Nanobody substitutions against a bacterial 2-iminobutanoate/2-iminopropanoate deaminase

The binder covers a surface of 2-iminobutanoate/2-iminopropanoate deaminase formed by two helices, the loop leading into one of them, and a loop near the N-terminus. All structures and binding effects described here come from computation, and none has been measured.

Target sequence: MKNIKITCKNAPKAIGPYSHAVEASGKLLFVSGQLPVDPKTNKFVARGIVEQTQQALMNAKAILKTAGYELTDICKTTVFLSDIQNFTAMNQVYAEILGEVNPARSAFEVANLPLGALVEIELIASK

Starting nanobody: QVQLQESGGGLVQAGGSLRLSCKASGIILRIATNTWYRQAPGKERELVALIDNTGRTYTVDSVKGRFTISRDNVQNTVYLEMNNLKPEDTAVYYCNARDLVTWKKYWGQGTQVTVSS

Predicted complex (target, then binder):
Amino acid sequence: MKNIKITCKNAPKAIGPYSHAVEASGKLLFVSGQLPVDPKTNKFVARGIVEQTQQALMNAKAILKTAGYELTDICKTTVFLSDIQNFTAMNQVYAEILGEVNPARSAFEVANLPLGALVEIELIASK
Amino acid sequence: QVQLQESGGGLVQAGGSLRLSCKASGIILRIATNTWYRQAPGKERELVALIDNTGRTYTVDSVKGRFTISRDNVQNTVYLEMNNLKPEDTAVYYCNARDLVTWKKYWGQGTQVTVSS
């Protein structure tokens, strides 16, 4: 079953790598929040926001593949940032990987993340 | 018609410096996120540095302290100042602009940087 992107002309324009809403009716996969831990070494990526966002999304992609899903099946993401000033750099990496998918998205600052991470990303897929 | 034209690449000895330029036409870089990427042979393209519409910059850890991104809003040009170059910096460098009004992205054709030991 195909995810359906919704655009609402009477809502603020979605300027970014996301949709106003995504209607999903397929088999749901819930992916736990991904921290920027390198699966080859099992160690935290102690680098900047670009490298950590890349790792978190790579981990999510690997989990999707294991479950028989693809990035295009993602319907919702939630991005947790330890510092909102990192948003633009996170968003550039996110757009490279998910900008053609455009899931529904929330992104916001939290007080702390596990391991002192700069970013954590959870997502929902449906197909 | 949007065009991004990179220049300033070339062959340089390790420890040397280069300044890359990306001149834009058909897009206003001041209202975009401007990013330099690089791609070494056989490797995935990687983000190197960005500058947003407010002038805030980010530089990845592997080049932090050596590379500096900047923008000249009058010349509509983004720069990448590369110092203390290393052989592992050898790559084709690409300019990218993300228009923050339309969300469209644009790529330059790339400029080769080769750092010999």

Residues are numbered sequentially along each chain, not by an antibody scheme. Substitutions are always in the binder, and each variant is built on and compared with the incumbent, the best design up to that point.

1. On the matter of aspartate 52 to isoleucine with arginine 98 to serine, predicted binding suffers badly. In the incumbent, CDR2's Asp52 rests against the target's Thr88, while CDR3's Arg98 grazes the target's Gln92 and Ala95. The variant cannot be placed reliably on the target, so its contacts are unknown and neither substitution can be singled out.

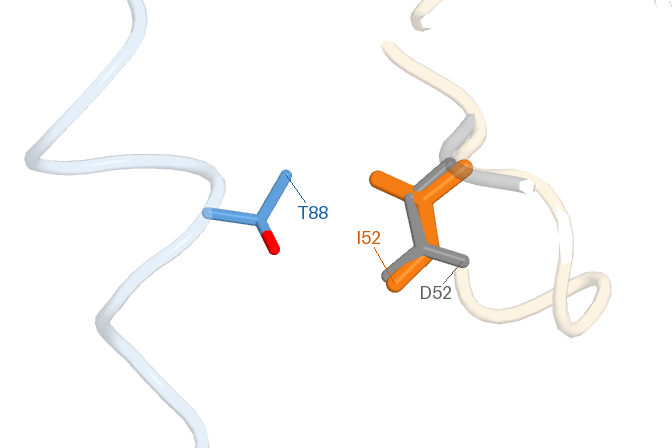
Aspartate 52 to isoleucine by the target's Thr88, overlaid on the earlier design's pose, with the old side chain gray, the new one orange and target residues blue. Throughout, dashed lines are the polar contacts of just the one model drawn; some don't hold up in repeat predictions, and the text doesn't count them.

2. The thing to know about arginine 56 to threonine with asparagine 96 to histidine is that the pair weakens the predicted interaction. Arg56 in CDR2 lies against the target's Gln85 and hydrogen-bonds to it, whereas threonine makes no lasting contact, perhaps for lack of reach. His96 in CDR3 keeps asparagine's hydrogen bond to the target's Gln92. Elsewhere, the binder's Tyr58 and Asp61 lose their hydrogen bonds to the target's Glu51, and Tyr58 leaves Gly48.

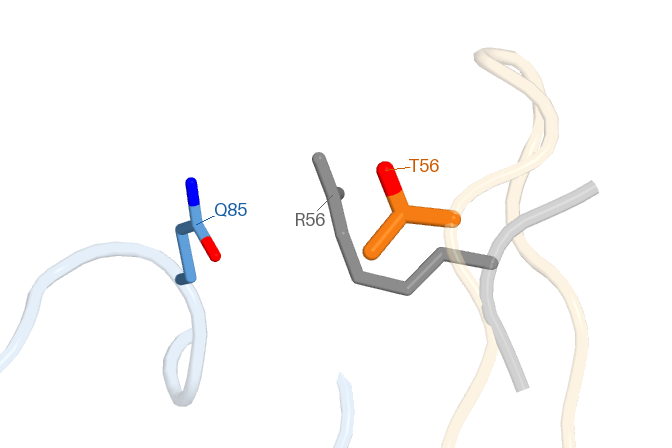
Arginine 56 to threonine, with the target's Gln85.

3. Carrying threonine 33 to isoleucine and threonine 54 to arginine, the nanobody is predicted to bind more weakly than the incumbent. In CDR1, Thr33 only skims the target's Thr88 and Gln92, while the larger Ile33 settles against Thr88. Arg54 in CDR2 just reaches the target's Gln85, where threonine had no stable contact, and the binder's Trp103 picks up the target's Asn91. These added contacts do not explain the loss.

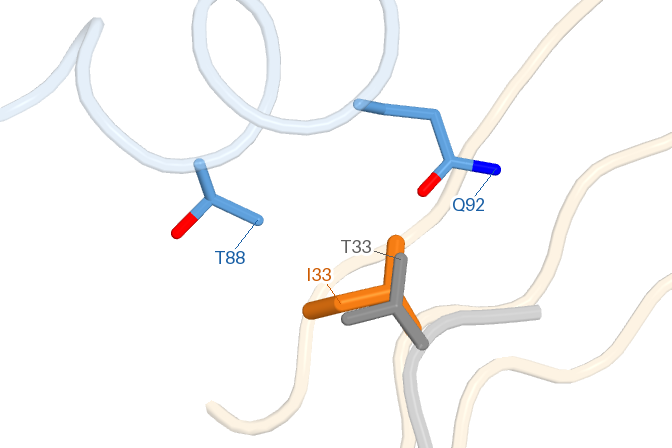
Threonine 33 to isoleucine, with the target's Thr88 and Gln92.

4. The variant with threonine 35 to tyrosine and aspartate 52 to histidine is predicted to be far less able to bind. Rings replace small side chains at CDR1's Thr35, which brushes the target's Gln92, and at Asp52, beside the target's Thr88. Crowding against the helix is plausible, but no dependable complex emerges to show it.

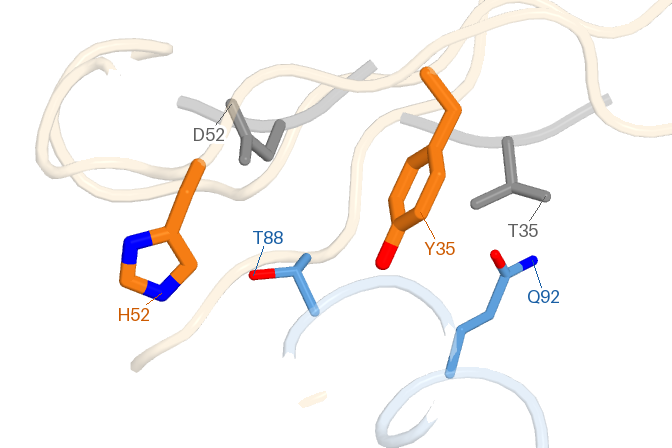
Aspartate 52 to histidine and threonine 35 to tyrosine, with the target's Thr88 and Gln92.

5. With asparagine 96 to glutamine and arginine 98 to valine, predicted binding falls sharply. Glutamine keeps the amide with which Asn96 hydrogen-bonds to the target's Gln92, but carries it one carbon farther out. Valine removes Arg98's charge and length near the target's Gln92 and Ala95. The binding mode becomes uncertain, and either change could be responsible.

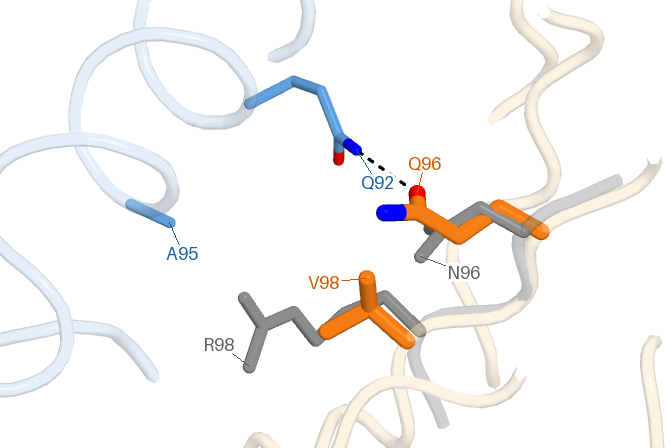
Asparagine 96 to glutamine and arginine 98 to valine, with the target's Gln92 and Ala95.

6. The thing to know about arginine 56 to lysine with tyrosine 58 to tryptophan is that the pair strengthens the predicted interaction. Lys56 stays against the target's Gln85, without arginine's hydrogen bond. Tyr58, in CDR2, lies against the target's Gly48, Ile49, Val50 and Ala89, hydrogen-bonding to Glu51 and to the backbone of Ile49 and Val50. Trp58 instead covers Thr88 and Ala89 and hydrogen-bonds to Asn86, while the binder's Leu50 also gains Thr88.

The broad indole may suit the small side chains on this helix face well enough to offset the lost hydrogen bonds, though its effect cannot be separated from the lysine's. Both substitutions enter the incumbent.

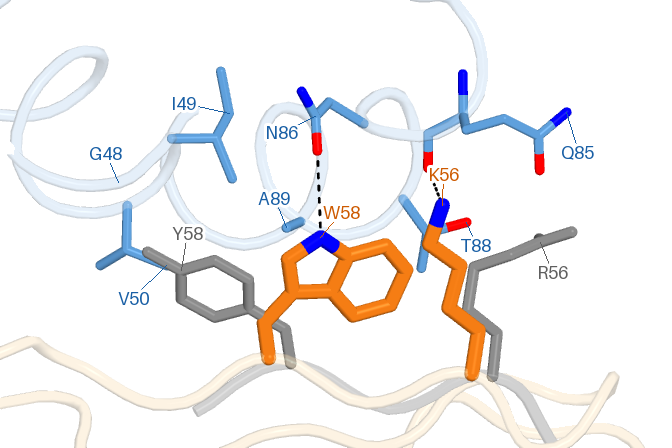
Tyrosine 58 to tryptophan and arginine 56 to lysine, with the target's Gly48, Ile49, Val50, Gln85, Asn86, Thr88 and Ala89.

7. Carrying lysine 56 to glutamine and tryptophan 103 to serine, the nanobody is expected to be a much weaker binder. Trp103 in CDR3 lies across the target's loop at Ile15, Gly16 and Pro17, a largely nonpolar patch that serine could hardly cover. Glutamine also removes the positive charge beside the target's Gln85. With no trustworthy placement for the variant, the two effects remain entangled.

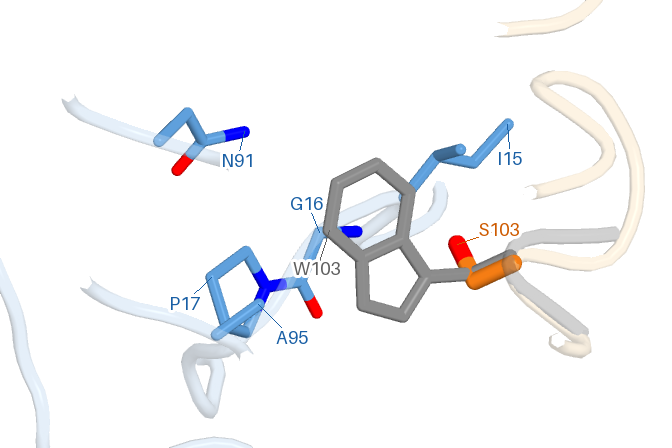
Tryptophan 103 to serine, overlaid on the earlier design's pose, with the target's Ile15, Gly16, Pro17, Asn91 and Ala95.

8. The variant with threonine 35 to asparagine and leucine 100 to serine is computed to be much less able to bind. Thr35 has only marginal contact with the target's Gln92, as does CDR3's Leu100 with the target's Ile15. The variant nonetheless finds no convincing position on the target, which those light contacts do not account for.

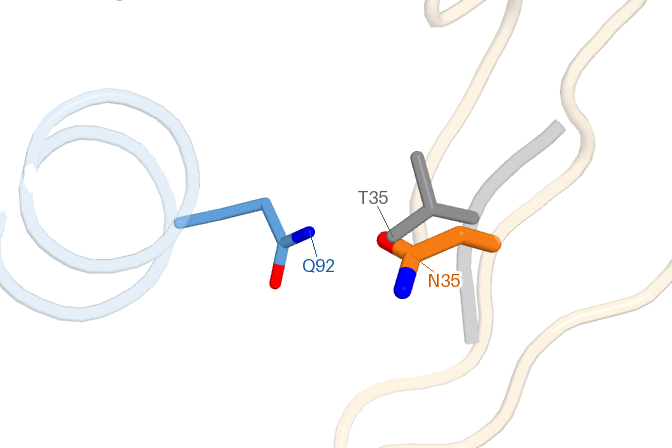
Threonine 35 to asparagine, with the target's Gln92.

9. For leucine 50 to glutamate with leucine 100 to asparagine, predicted binding suffers greatly. Leu50 in CDR2 sits against the target's Thr88, Ala89 and Gln92, where a carboxylate would probably be costly to bury. Asparagine also makes position 100 polar near the target's Ile15. No reliable complex is available to tell these explanations apart.

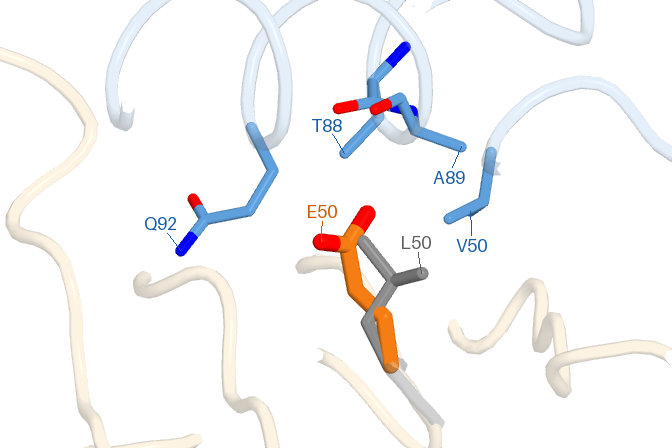
Leucine 50 to glutamate, overlaid on the earlier design's pose, with the target's Val50, Thr88, Ala89 and Gln92.

10. The thing to know about aspartate 52 to asparagine with leucine 100 to histidine is that the pair greatly weakens the predicted interaction, leaving the binder's placement unresolved. Asparagine nearly matches aspartate's shape beside the target's Thr88, so the charge may matter. The loss of leucine near the target's Ile15 could also be the cause.

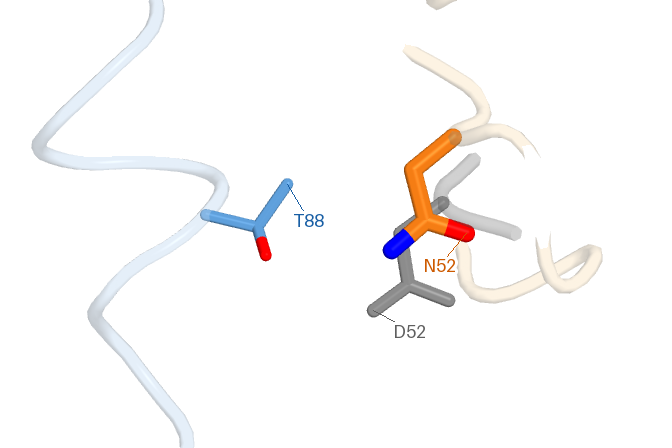
Aspartate 52 to asparagine, with the target's Thr88.

11. Carrying arginine 30 to serine and valine 101 to serine, the nanobody is predicted to bind more strongly than the incumbent. Position 30 in CDR1 has no persistent target contact with either residue, and Ser101 in CDR3 grazes the target's Ile15 just as valine does. The binder's Leu50 loses its contact with the target's Gln92. None of this explains the gain, but both serines are carried forward.

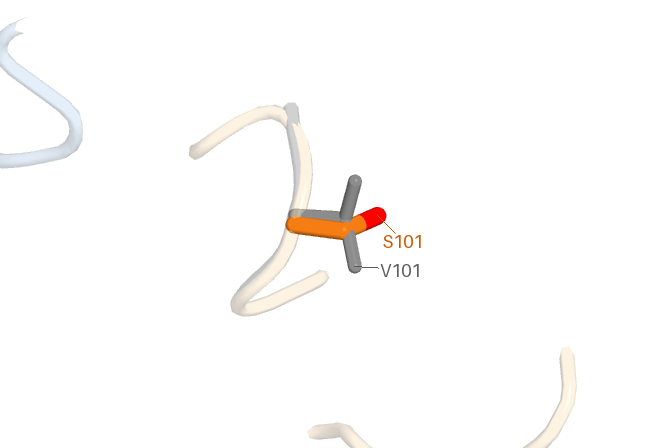
Valine 101 to serine, with no target residue near enough to draw.

12. The variant with aspartate 52 to glutamate and arginine 98 to tyrosine is expected to be far less able to bind. Glutamate keeps the charge beside the target's Thr88 but adds length, and tyrosine brings a ring to the position near the target's Gln92 and Ala95. The complex cannot be modelled with confidence. Keeping the charge at 52 is not enough, at least when Arg98 also changes.

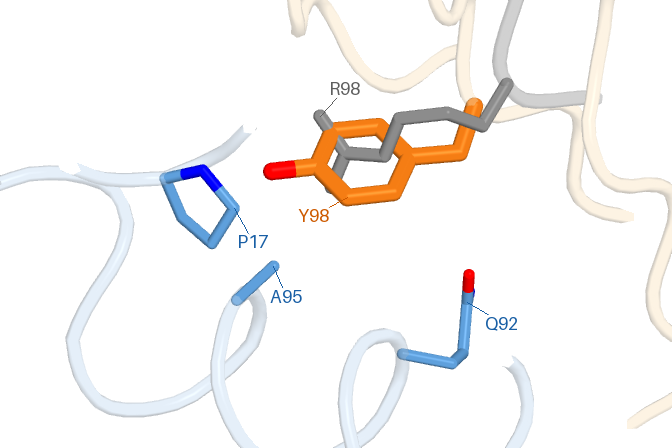
Arginine 98 to tyrosine, with the target's Pro17, Gln92 and Ala95.

13. On threonine 35 to lysine with leucine 100 to glutamine, predicted binding drops steeply. A long, charged side chain replaces Thr35 near the target's Gln92, and an amide replaces Leu100 near the target's Ile15. No dependable binding mode remains. Tyrosine, asparagine and lysine are all larger than threonine, so space at 35 may be limited, though each comes with a second substitution.

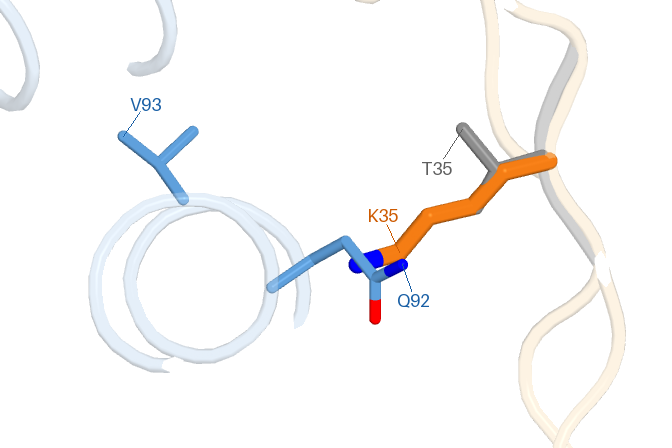
Threonine 35 to lysine, overlaid on the earlier design's pose, with the target's Gln92 and Val93.

14. The thing to know about threonine 33 to serine is that it strengthens the predicted interaction. Thr33 by now rests against the target's Thr88, and serine, lacking the methyl group, only brushes it. The binder's Leu50 shifts from the target's Thr88 back to Gln92, and its Trp103 comes away from the target's Ile15. A smaller residue may let the binder seat more comfortably on the helix, consistent with the poorer result of the isoleucine pair in variant 3. Ser33 joins the incumbent.

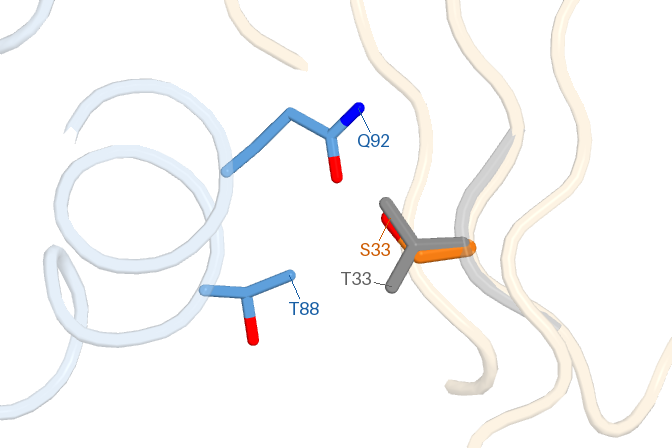
Threonine 33 to serine, with the target's Thr88 and Gln92.

15. Carrying aspartate 52 to tyrosine, the nanobody is predicted to bind far more weakly than the incumbent. Aspartate's contact with the target's Thr88 gives way to an uncertain placement of the whole binder, and this time position 52 alone is responsible. Together with the paired substitutions there, this suggests that the site needs both a short side chain and a negative charge.

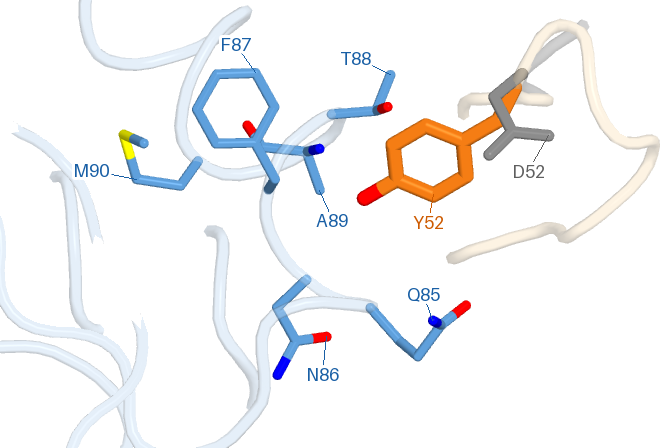
Aspartate 52 to tyrosine, overlaid on the earlier design's pose, with the target's helical stretch from Gln85 to Met90.

16. The serine 101 to tyrosine variant is computed to be less able to bind. Tyrosine, like serine, only skims the target's Ile15, so the ring adds bulk without useful contact. Since serine also replaces valine in a favorable pair, a small polar residue may suit this edge of CDR3.

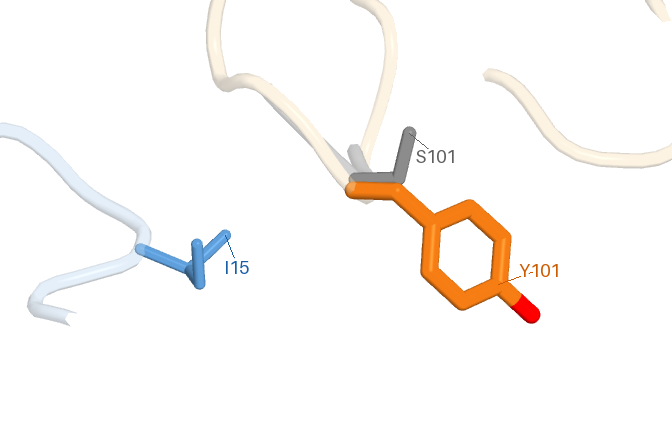
Serine 101 to tyrosine, with the target's Ile15.

17. In the case of leucine 100 to serine, predicted binding suffers. Both residues make only glancing contact with the target's Ile15, so leucine's value may lie in supporting the shape of CDR3. The loss is milder than in variant 8, which hints that Asn35 contributes there, although the incumbent has since changed.

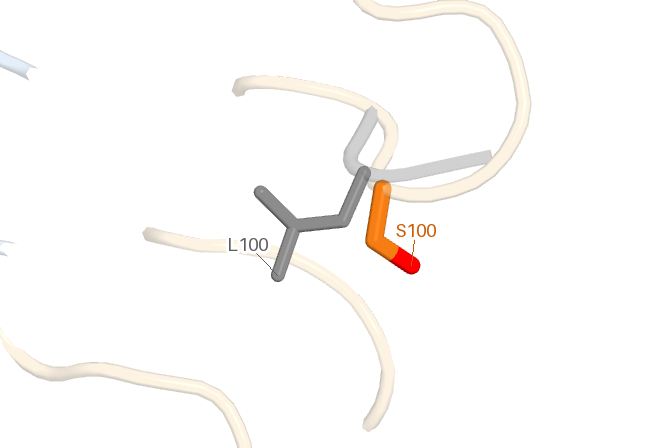
Leucine 100 to serine, with no target residue near enough to draw.

18. The thing to know about threonine 57 to isoleucine with threonine 102 to aspartate is that the pair greatly weakens the predicted interaction. Position 57 in CDR2 has no consistent target contact either way, and CDR3's position 102 still just reaches the target's Ile15. The binder's Trp58 even gains close contact with the target's Asn86, and its Asp61 forms a salt bridge with the target's Arg47. A charge beside the nonpolar Ile15 may be unfavorable, but the contacts leave the size of the loss unexplained.

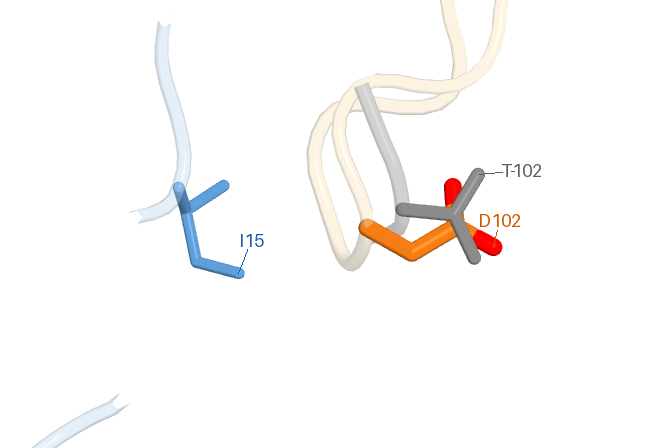
Threonine 102 to aspartate, with the target's Ile15.

The best design overall is variant 14, which carries Ser30, Ser33, Lys56, Trp58 and Ser101. It is predicted to bind far better than the starting nanobody, with a confidently modelled interface.

Final sequence: QVQLQESGGGLVQAGGSLRLSCKASGIILSIASNTWYRQAPGKERELVALIDNTGKTWTVDSVKGRFTISRDNVQNTVYLEMNNLKPEDTAVYYCNARDLSTWKKYWGQGTQVTVSS

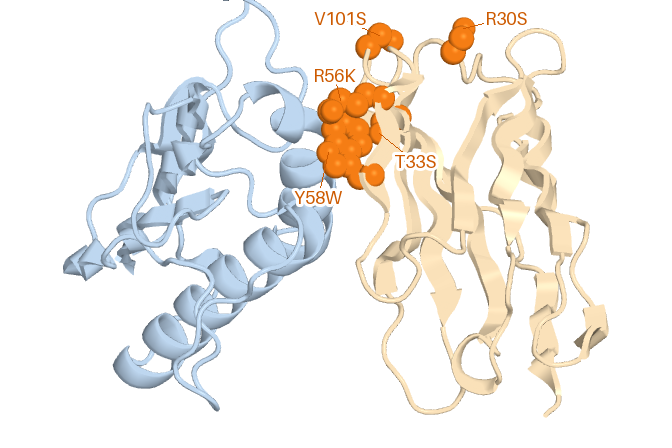
The final complex, with the target pale blue, the binder pale orange and side chains that differ from the start shown as orange spheres.

The predictions favor a binder whose CDR2 covers the target's helix from Gln85 to Gln92. That means a long, positive Lys56 at Gln85, a short, acidic Asp52 at Thr88, and a nonpolar Leu50 at Ala89 and Gln92. It also means a broad aromatic Trp58 over the target's Ile49, Thr88 and Ala89, hydrogen-bonded to Asn86. In CDR3, Asn96 offers a polar partner to the target's Gln92, and Trp103 covers its Gly16, Pro17 and Asn91.

The framework contributes too, although none of its positions is varied. The binder's Tyr37 hydrogen-bonds to the target's Gln92 and Glu96, and its Leu47 and Val60 cover the target's Val50. Its Asp61 lies against the target's Arg47 and makes a backbone hydrogen bond to Glu51, despite that residue's like charge.

Around these contacts, the predictions favor small residues at binder positions 33 and 101 and keeping Leu100. They disfavor replacing Asp52 and, on evidence from pairs only, enlarging Thr35, charging Leu50, shrinking Trp103, replacing Arg98, or combining Ile57 with Asp102. Extra contact alone is a poor guide on this surface, since variants can gain it and still lose predicted affinity.